The target is an alpha/beta domain hydrolase from Corynebacterium durum, and the sequence used may be one domain of the protein. Its binding site is a mostly helical surface, with hydrophobic side chains bordered by charged residues and loops.

Target sequence: MAADLGLNITGEGTPIVMVMGRNASGRVWDAHQVPGLVARGWRVATFDNRGSGGNIDPNQQFHFNDLVQDVLTIIDQHLGEPAFLVGTSLGSRIVLEAARQRPDLVRGVVAAAAHARLTPLQIAQSKELAAVTDTLSTVAPDYLAATTATLNLSPSTLLDDAASADWLALLTFAGQGSTVGLAQQIAADCGSDQSQHYPQIAVPVLTLAYADDRVIFPEQVRGVAQLIPRAEYVELPRAGHFGYLERPNEFNELVHEFFTRMSTA

Starting design, a 74-residue minibinder: MDVLEKIKRFFEVAKKKGLIDLFLLVFSKPEIQENFDEETREEFIEFVEERIDDFGEDLKEKLKELIEAVEELR

Predicted starting complex, target first:
């Protein structure tokens, strides 16, 4: 059986494909991005990357290019026209490579929290956290939730009593269960050097940094912008690595404004 | 501390944020359901049933399927 992408297409208009980061179901986009962009006149496609959500098969090996081809297949077989792409974290690397391979299918890209490569410490952090997540979720789920929040959320969110309590409630369970899919995603891509690929991207790109991101620093995102010929750079203030959830209206507005300009150019 | 209380909190936050599909993904996993003792299973079912009418038909049906799966664990 082919992987179950869980493809969902909402709204009418020019299509946007939303591509999630590691260990996150595409249904997370339903909280803010789908309704916000549909209300602004876009047709929004969401799905689960291999290794996430309902698209986990312990017996299915995949490579980074398989993740890229899944996006291109959605455009080619389900949308009927070239699409705009939005990706965060791992998703940003997927959409940038999709744009490099098939500029005829990709109208433009918003790449949030992108990097050309990771440092050895960032690679180790990703791999070591993945290696212990299963154990921590069993023996210390509240500790795992609290440290995940600290790593991924802005100080503004962490100091807000109501918001931080909500985040703890979500994070306590969102990481529970088997980590096979996360391990498969890390094996497929963990900071591989794309610096030779990014200069080849011919479509317009908005590189978006979350200003308080401690997983992918704004300097790394700016470095991606410097490699891409038609890139713009923007920072989303008071946002950590989960900035699309922390500052959703501002995120949606940046996406909408950029794609509108690219539609009329 | 109390697992059931944490599950209820997750449900309430997920509902508020439009993320009930995430709740369904988590609690449809057999390894999560099998950790429910009988009392937790009964209270979980009751908690969800009391709130199921807050949702549209698609989500209501998925929540019913979850309840049935949890009931069948004995």
């Amino acid at each position: 059986m082919a992987a179950d992408l869980g493809l969902n297409i909402t709204g009418e208009g020019t299509p946007i494909v939303m591509v999630m980061g590691r260990n996150a179901s595409g249904r997370v986009w339903d909280a803010h991005q789908v309704p916000g962009l549909v209300a602004r006149g876009w047709r929004v496609a969401t799905f689960d990357n291999r290794g996430s959500g309902g698209n986990i098969d312990p017996n299915q090996q995949f490579h980074f290019n398989d993740l890229v081809q899944d996006v291109l297949t959605i455009i080619d077989q389900h949308l009927g026209e070239p699409a705009f792409l939005v990706g965060t974290s791992l998703g940003s690397r997927i959409v940038l490579e999709a744009a490099r391979q098939r500029p005829d299918l990709v109208r433009g890209v918003v790449a949030a929290a992108a990097h050309a490569r990771l440092t050895p410490l960032q690679i180790a952090q990703s791999k070591e956290l993945a290696a212990v997540t299963d154990t921590l979720s069993t023996v210390a789920p509240d500790y795992l939730a609290a440290t995940t929040a600290t790593l991924n959320l802005s100080p503004s969110t962490l100091l807000d009593d109501a918001a931080s309590a909500d985040w703890l409630a979500l994070l306590t369970f969102a990481g529970q269960g088997s980590t096979v899919g996360l391990a498969q995603q890390i094996a497929a891509d963990c900071g591989s050097d794309q610096s030779q690929h990014y200069p080849q991207i011919a479509v317009p790109v908005l590189t978006l940094a979350y200003a308080d991101d401690r997983v992918i620093f704004p300097e790394q995102v700016r470095g991606v912008a410097q490699l891409i010929p038609r890139a713009e750079y923007v920072e989303l203030p008071r946002a950590g690595h989960f900035g699309y959830l922390e500052r959703p209206n501002e995120f949606n507005e940046l996406v909408h404004e950029f794609f509108t300009r690219m539609s009329t150019a | 501390m109390d697992v059931l209380e944490k599950i209820k909190r997750f449900f309430e936050v997920a509902k508020k944020k439009g993320l009930i599909d995430l709740f369904l993904l988590v609690f449809s996993k057999p390894e999560i359901q099998e950790n429910f003792d009988e009392e937790t299973r009964e209270e979980f079912i009751e908690f969800v049933e009391e709130r199921i009418d807050d949702f549209g038909e698609d989500l209501k049906e998925k929540l019913k399927e979850l309840i049935e799966a949890v009931e069948e664990l004995r």

All structures and binding effects here are computed predictions, with no experimental measurements behind them. Each mutant is made from the best design so far, called the reference, and compared with it.

The first mutant is Asp21→Asn, in binder helix 2, where the aspartate forms a salt bridge with target Arg27 but lies near the like-charged target Asp30. Computed binding is essentially unchanged, and the reference stays. Asn21 gives up Arg27 and hydrogen-bonds to Asp30, so the lost attraction and the relieved repulsion may cancel.

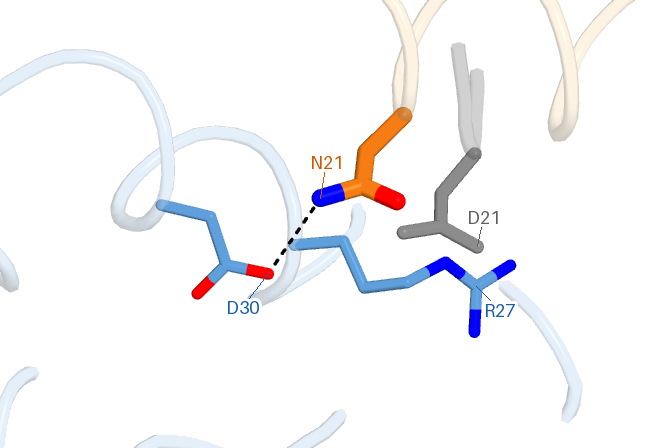
Binder Asp21→Asn beside target Arg27 and Asp30, with the old side chain gray, the new one orange and target residues blue. Throughout, dashed lines are the polar contacts of just the one model drawn; some don't hold up in repeat predictions, and the text doesn't count them.

Val13→Leu enlarges a helix 1 side chain that rests against target Asp166 and Leu170. Predicted affinity is lower. Leucine keeps both partners and the start of the helix gains contacts, but the salt bridge from binder Lys16 to Asp166 disappears. The extra bulk may alter how the helix sits.

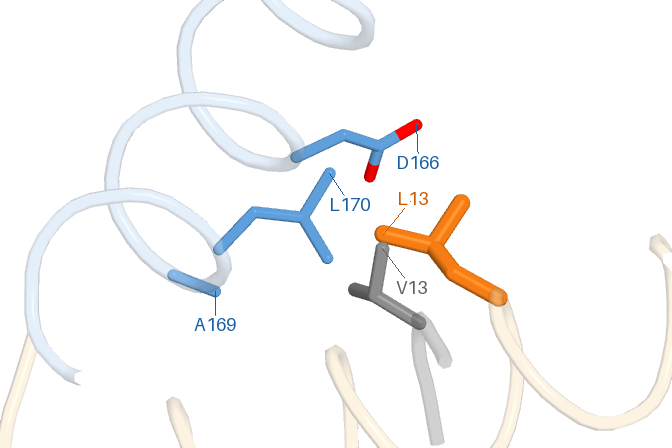
Binder Val13→Leu with target Asp166, Ala169 and Leu170.

Arg9→Glu in helix 1 comes with Phe27→Leu in helix 2. The arginine lies against target Ala169, the phenylalanine against target Phe173. The pair is predicted to diminish binding. Glu9 only grazes Ala169 and Leu27 has no lasting contact, so lost packing at either position could be responsible.

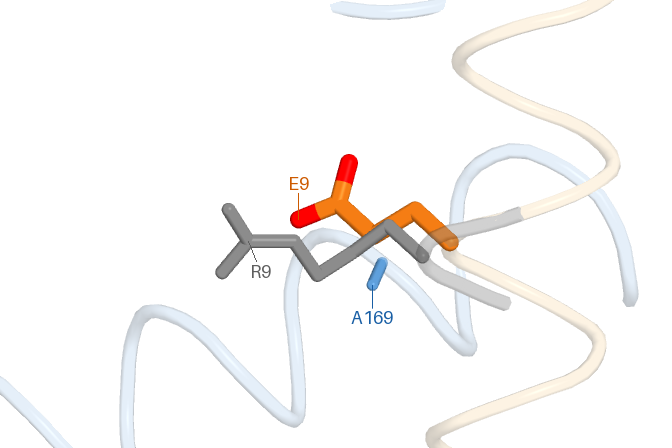
Binder Arg9→Glu beside target Ala169.

Leu19→Ala and Leu25→Phe both fall in helix 2, where Leu19 meets target Val28 and Ala31, and Leu25 meets target Ser25 and Gly53. Computed binding goes down sharply. The mutant cannot be placed reliably on the target, so its contacts are unknown. Alanine may leave a hydrophobic gap, or phenylalanine may crowd the target's loops.

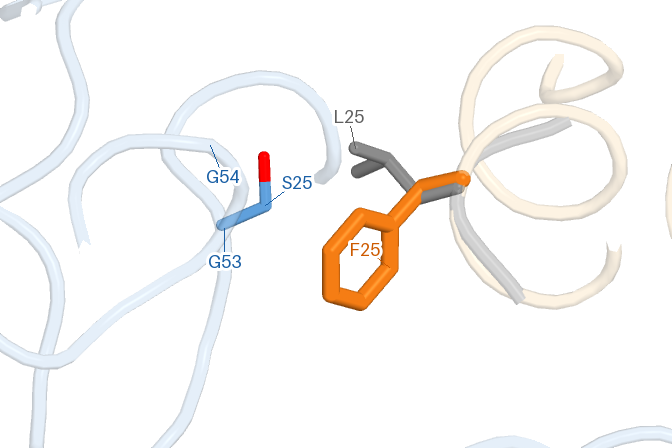
Binder Leu25→Phe, overlaid on the reference pose, with target Ser25, Gly53 and Gly54.

Leu19→Phe and Asp21→Tyr put aromatic rings in place of the leucine on target Val28 and Ala31 and the aspartate paired with target Arg27. This mutant is expected to be a weaker binder. Phe19 contacts target Ala31, Leu170 and Leu245, while Tyr21 lies against target Ser25 and Arg27. The new packing apparently fails to repay the loss of the salt bridge, the Val28 contact and the contact between binder Phe27 and target Phe173.

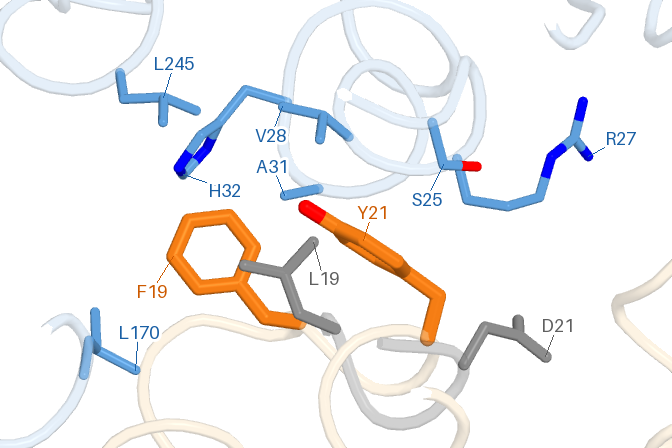
Binder Leu19→Phe and Asp21→Tyr among target Ser25, Arg27, Val28, Ala31, Leu170 and Leu245.

Next, Phe27→Trp changes a ring that rests on target Phe173, and Lys29→Glu changes a loop residue hydrogen-bonded to the backbone of target Gln176. Predicted affinity falls. Trp27 finds no stable partner, and Glu29 merely brushes target Gly177. Either loss could matter: the larger ring may not fit, and a carboxylate cannot donate a hydrogen bond as lysine can.

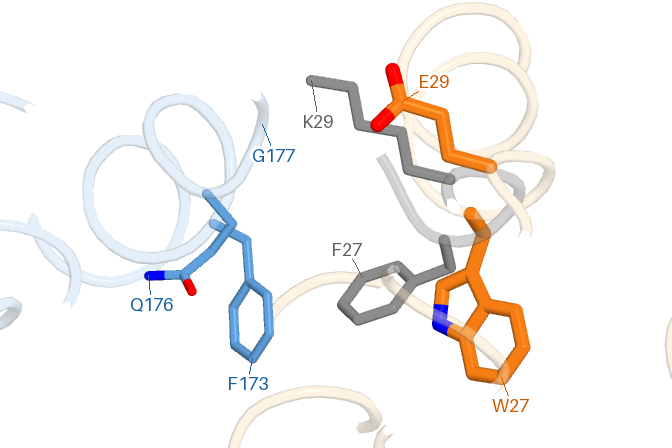
Binder Phe27→Trp and Lys29→Glu with target Phe173, Gln176 and Gly177.

Leu25→Glu and Ile32→Gln make two hydrophobic positions polar. Leu25 sits on target Ser25 and Gly53, and Ile32, in helix 3, on target Gln176. Together they are predicted to boost binding, and this mutant becomes the reference. Gln32 hydrogen-bonds to Gln176, Glu25 touches the leucine's former partners only lightly, and binder Asp21 loses its salt bridge to target Arg27. Polar side chains may better suit these polar edges of the site, though neither substitution can be credited alone.

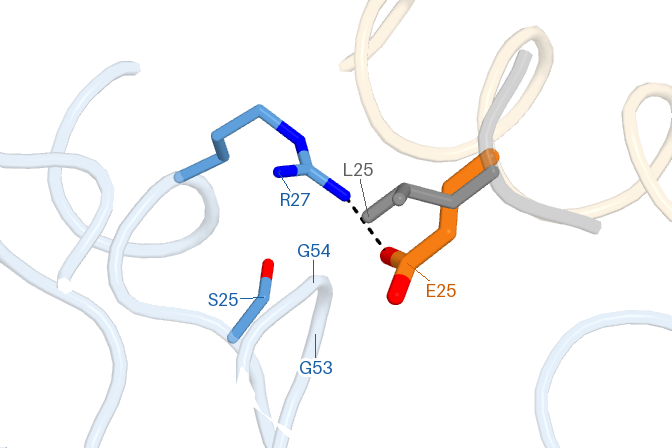
Binder Leu25→Glu with target Ser25, Arg27, Gly53 and Gly54.

Asp21→His replaces an aspartate that now leans on target Arg27 without a salt bridge and remains close to target Asp30. Computed binding goes up, and His21 is carried forward. Histidine keeps the Arg27 contact without the charge conflict, and binder Leu19 regains contact with target Val28. Removing the acid probably pays here because, unlike in the asparagine mutant, there is no salt bridge to sacrifice and the packing survives.

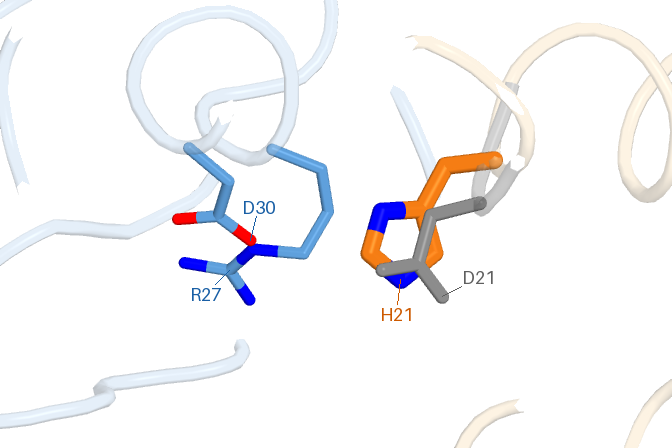
Binder Asp21→His beside target Arg27 and Asp30.

Asn35→Arg alters a helix 3 position with no persistent target contact. Predicted affinity is about the same, so the reference keeps asparagine. Arg35 just reaches target Phe173, and binder Arg9 settles against target Ala169. Position 35 seems too peripheral for this change to count.

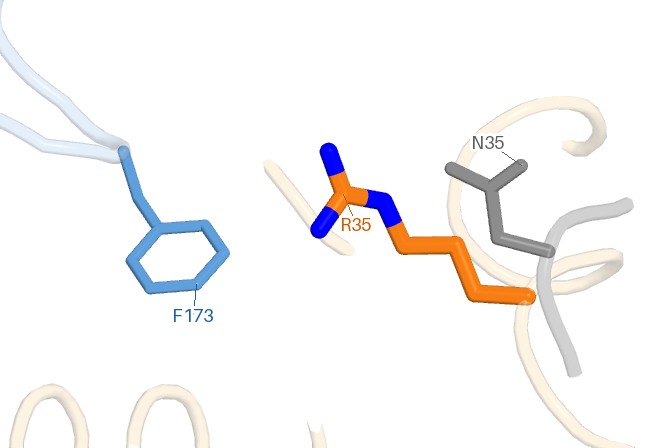
Binder Asn35→Arg near target Phe173.

Arg9→Phe and Lys29→Leu exchange positive charges for hydrophobic groups. In the reference, Arg9 skims target Ala165 and Ala169, and Lys29 skims target Gly177 and Ser178. A weaker binder is expected. Phe9 fits against Ala169 and Leu29 against Gly177, so the contacts alone do not explain the decline.

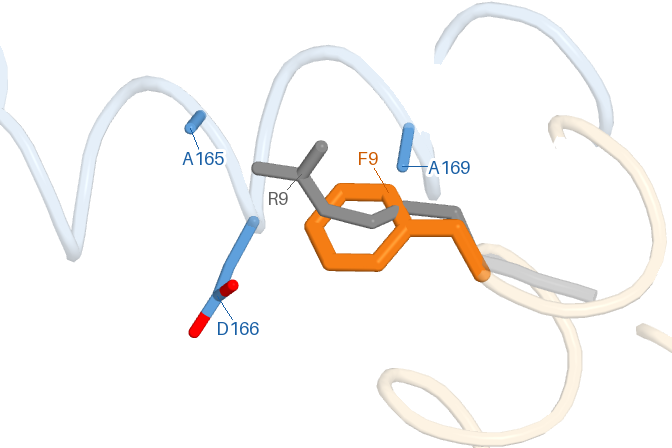
Binder Arg9→Phe with target Ala165, Asp166 and Ala169.

His21→Asp and Glu25→Leu restore two starting residues, replacing the histidine on target Arg27 and the glutamate lightly touching target Gly53. Computed binding goes down. Asp21 again lies near target Asp30, now without contacting Arg27, and Leu25 only grazes target Ser25. Renewed repulsion is a likely contributor, in line with the Asp21→His result, while the share of position 25 is unresolved.

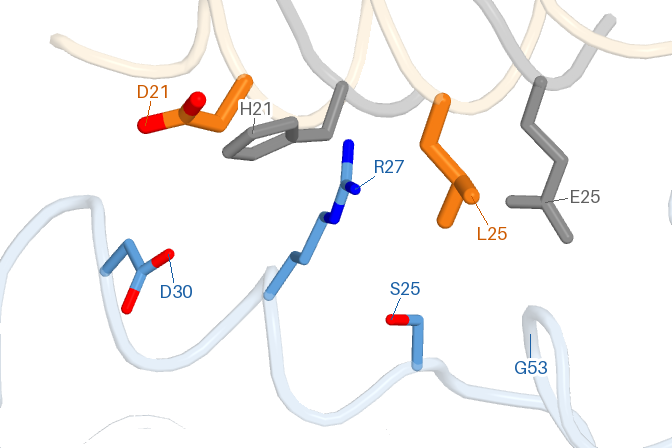
Binder His21→Asp and Glu25→Leu with target Ser25, Arg27, Asp30 and Gly53.

Gly18→Phe, in the loop between helices 1 and 2, is combined with Gln32→Thr. Both old residues make only light contact in the reference, Gly18 with target Ala31 and Gln32 with target Gln176. Predicted affinity is much lower, and no dependable binding arrangement emerges. A bulky ring may be hard to accommodate at the loop, or threonine may suit helix 3 poorly, but there are no contacts to test either idea.

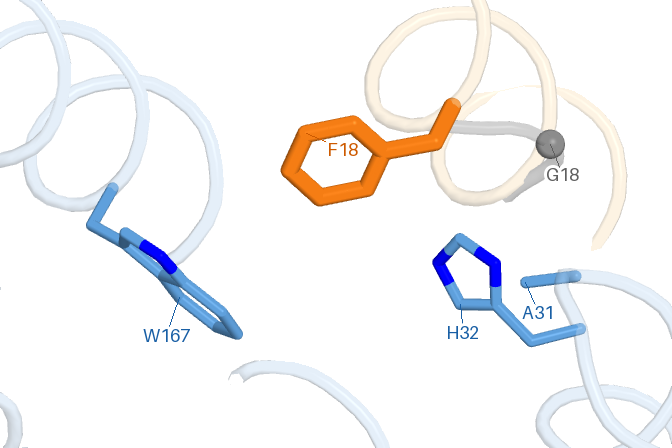
Binder Gly18→Phe with target Ala31, His32 and Trp167.

Lys16→Gly and His21→Ser shorten the helix 1 residue that pairs with target Asp166 and the helix 2 residue that rests on target Arg27. The combination is predicted to diminish binding. Ser21 still contacts Arg27, whereas Gly16 makes no steady contact. The missing salt bridge and glycine's low helix propensity are plausible causes, although serine may also contribute.

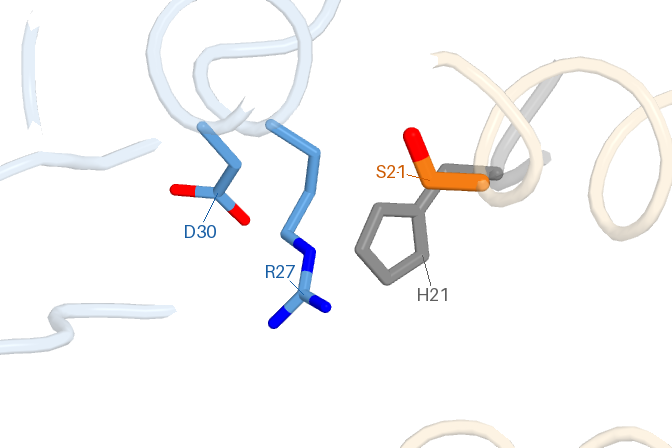
Binder His21→Ser beside target Arg27 and Asp30.

Ile7→Val and Ala14→Gln lie in helix 1, with Ile7 against target Phe173 and Ala14 just touching target Leu170. This mutant is expected to be a far weaker binder. Both positions keep their partners, but the binder shifts: its Arg9 and Phe10 gain contacts around target Ala169, while its Leu19 leaves target Val28. Glutamine may need more room than is available, or the shorter valine may change how the helix seats.

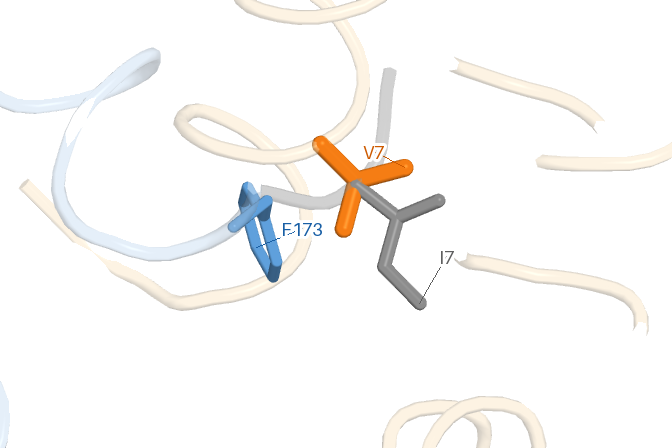
Binder Ile7→Val beside target Phe173.

Gly18→Lys replaces the loop glycine that brushes target Ala31, and Lys62→Glu reverses a charge in helix 5. Lys62 has no steady contact in the reference, though it lies near target Arg27 in the starting design. Predicted affinity is higher, and both substitutions are kept. Lys18 lies against Ala31, Glu62 forms a salt bridge with Arg27, and binder Arg9 gains packing with target Ala169. The new charge pair and the flexible lysine's contact may both help, but their effects are not separated.

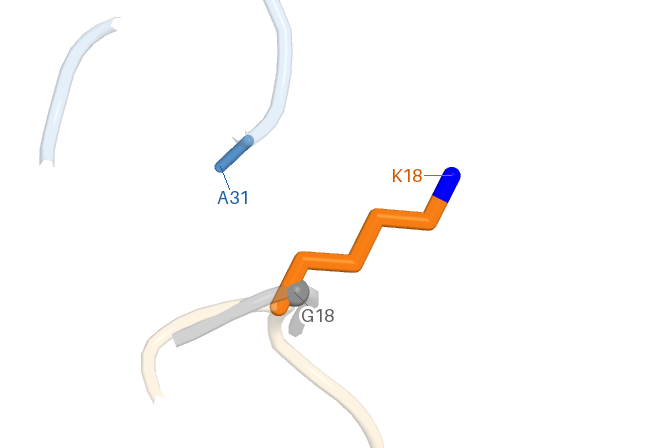
Binder Gly18→Lys beside target Ala31.

This last mutant is the best design overall. It carries Gly18→Lys, Asp21→His, Leu25→Glu, Ile32→Gln and Lys62→Glu, its interface is modelled with confidence, and its predicted affinity is far higher than that of the starting design.

Final sequence: MDVLEKIKRFFEVAKKKKLIHLFLEVFSKPEQQENFDEETREEFIEFVEERIDDFGEDLKEELKELIEAVEELR

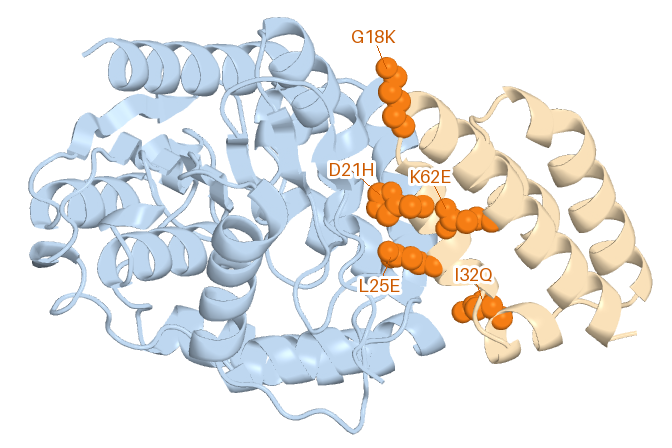
The final complex, with the target pale blue, the binder pale orange and side chains that differ from the start as orange spheres.

The predictions favor a hydrophobic center in which binder Ile7, Phe10 and Phe27, with the side chain of Lys6, cover target Phe173, while binder Phe10, Val13 and Leu22 cover target Leu170. Binder Leu19 extends this patch to target Val28 and Leu245. Size appears to matter here: valine is preferred to leucine at 13, and every mutant that resizes 7, 14, 19 or 27 has lower computed binding, although each of those carries a second substitution.

Around that center, the predictions favor complementary charges, with binder Arg9 and Lys16 facing target Asp166 and binder Glu62 facing target Arg27. Histidine suits position 21, where it can lie against Arg27 without repelling target Asp30. Polar Glu25 and Gln32 are favored as a pair, as is Lys18 with Glu62. The changes to avoid are an acid at 21 with no salt bridge and, on the less certain evidence of paired substitutions, phenylalanine at 18 or 25 and removal of the basic side chains at 9, 16 or 29.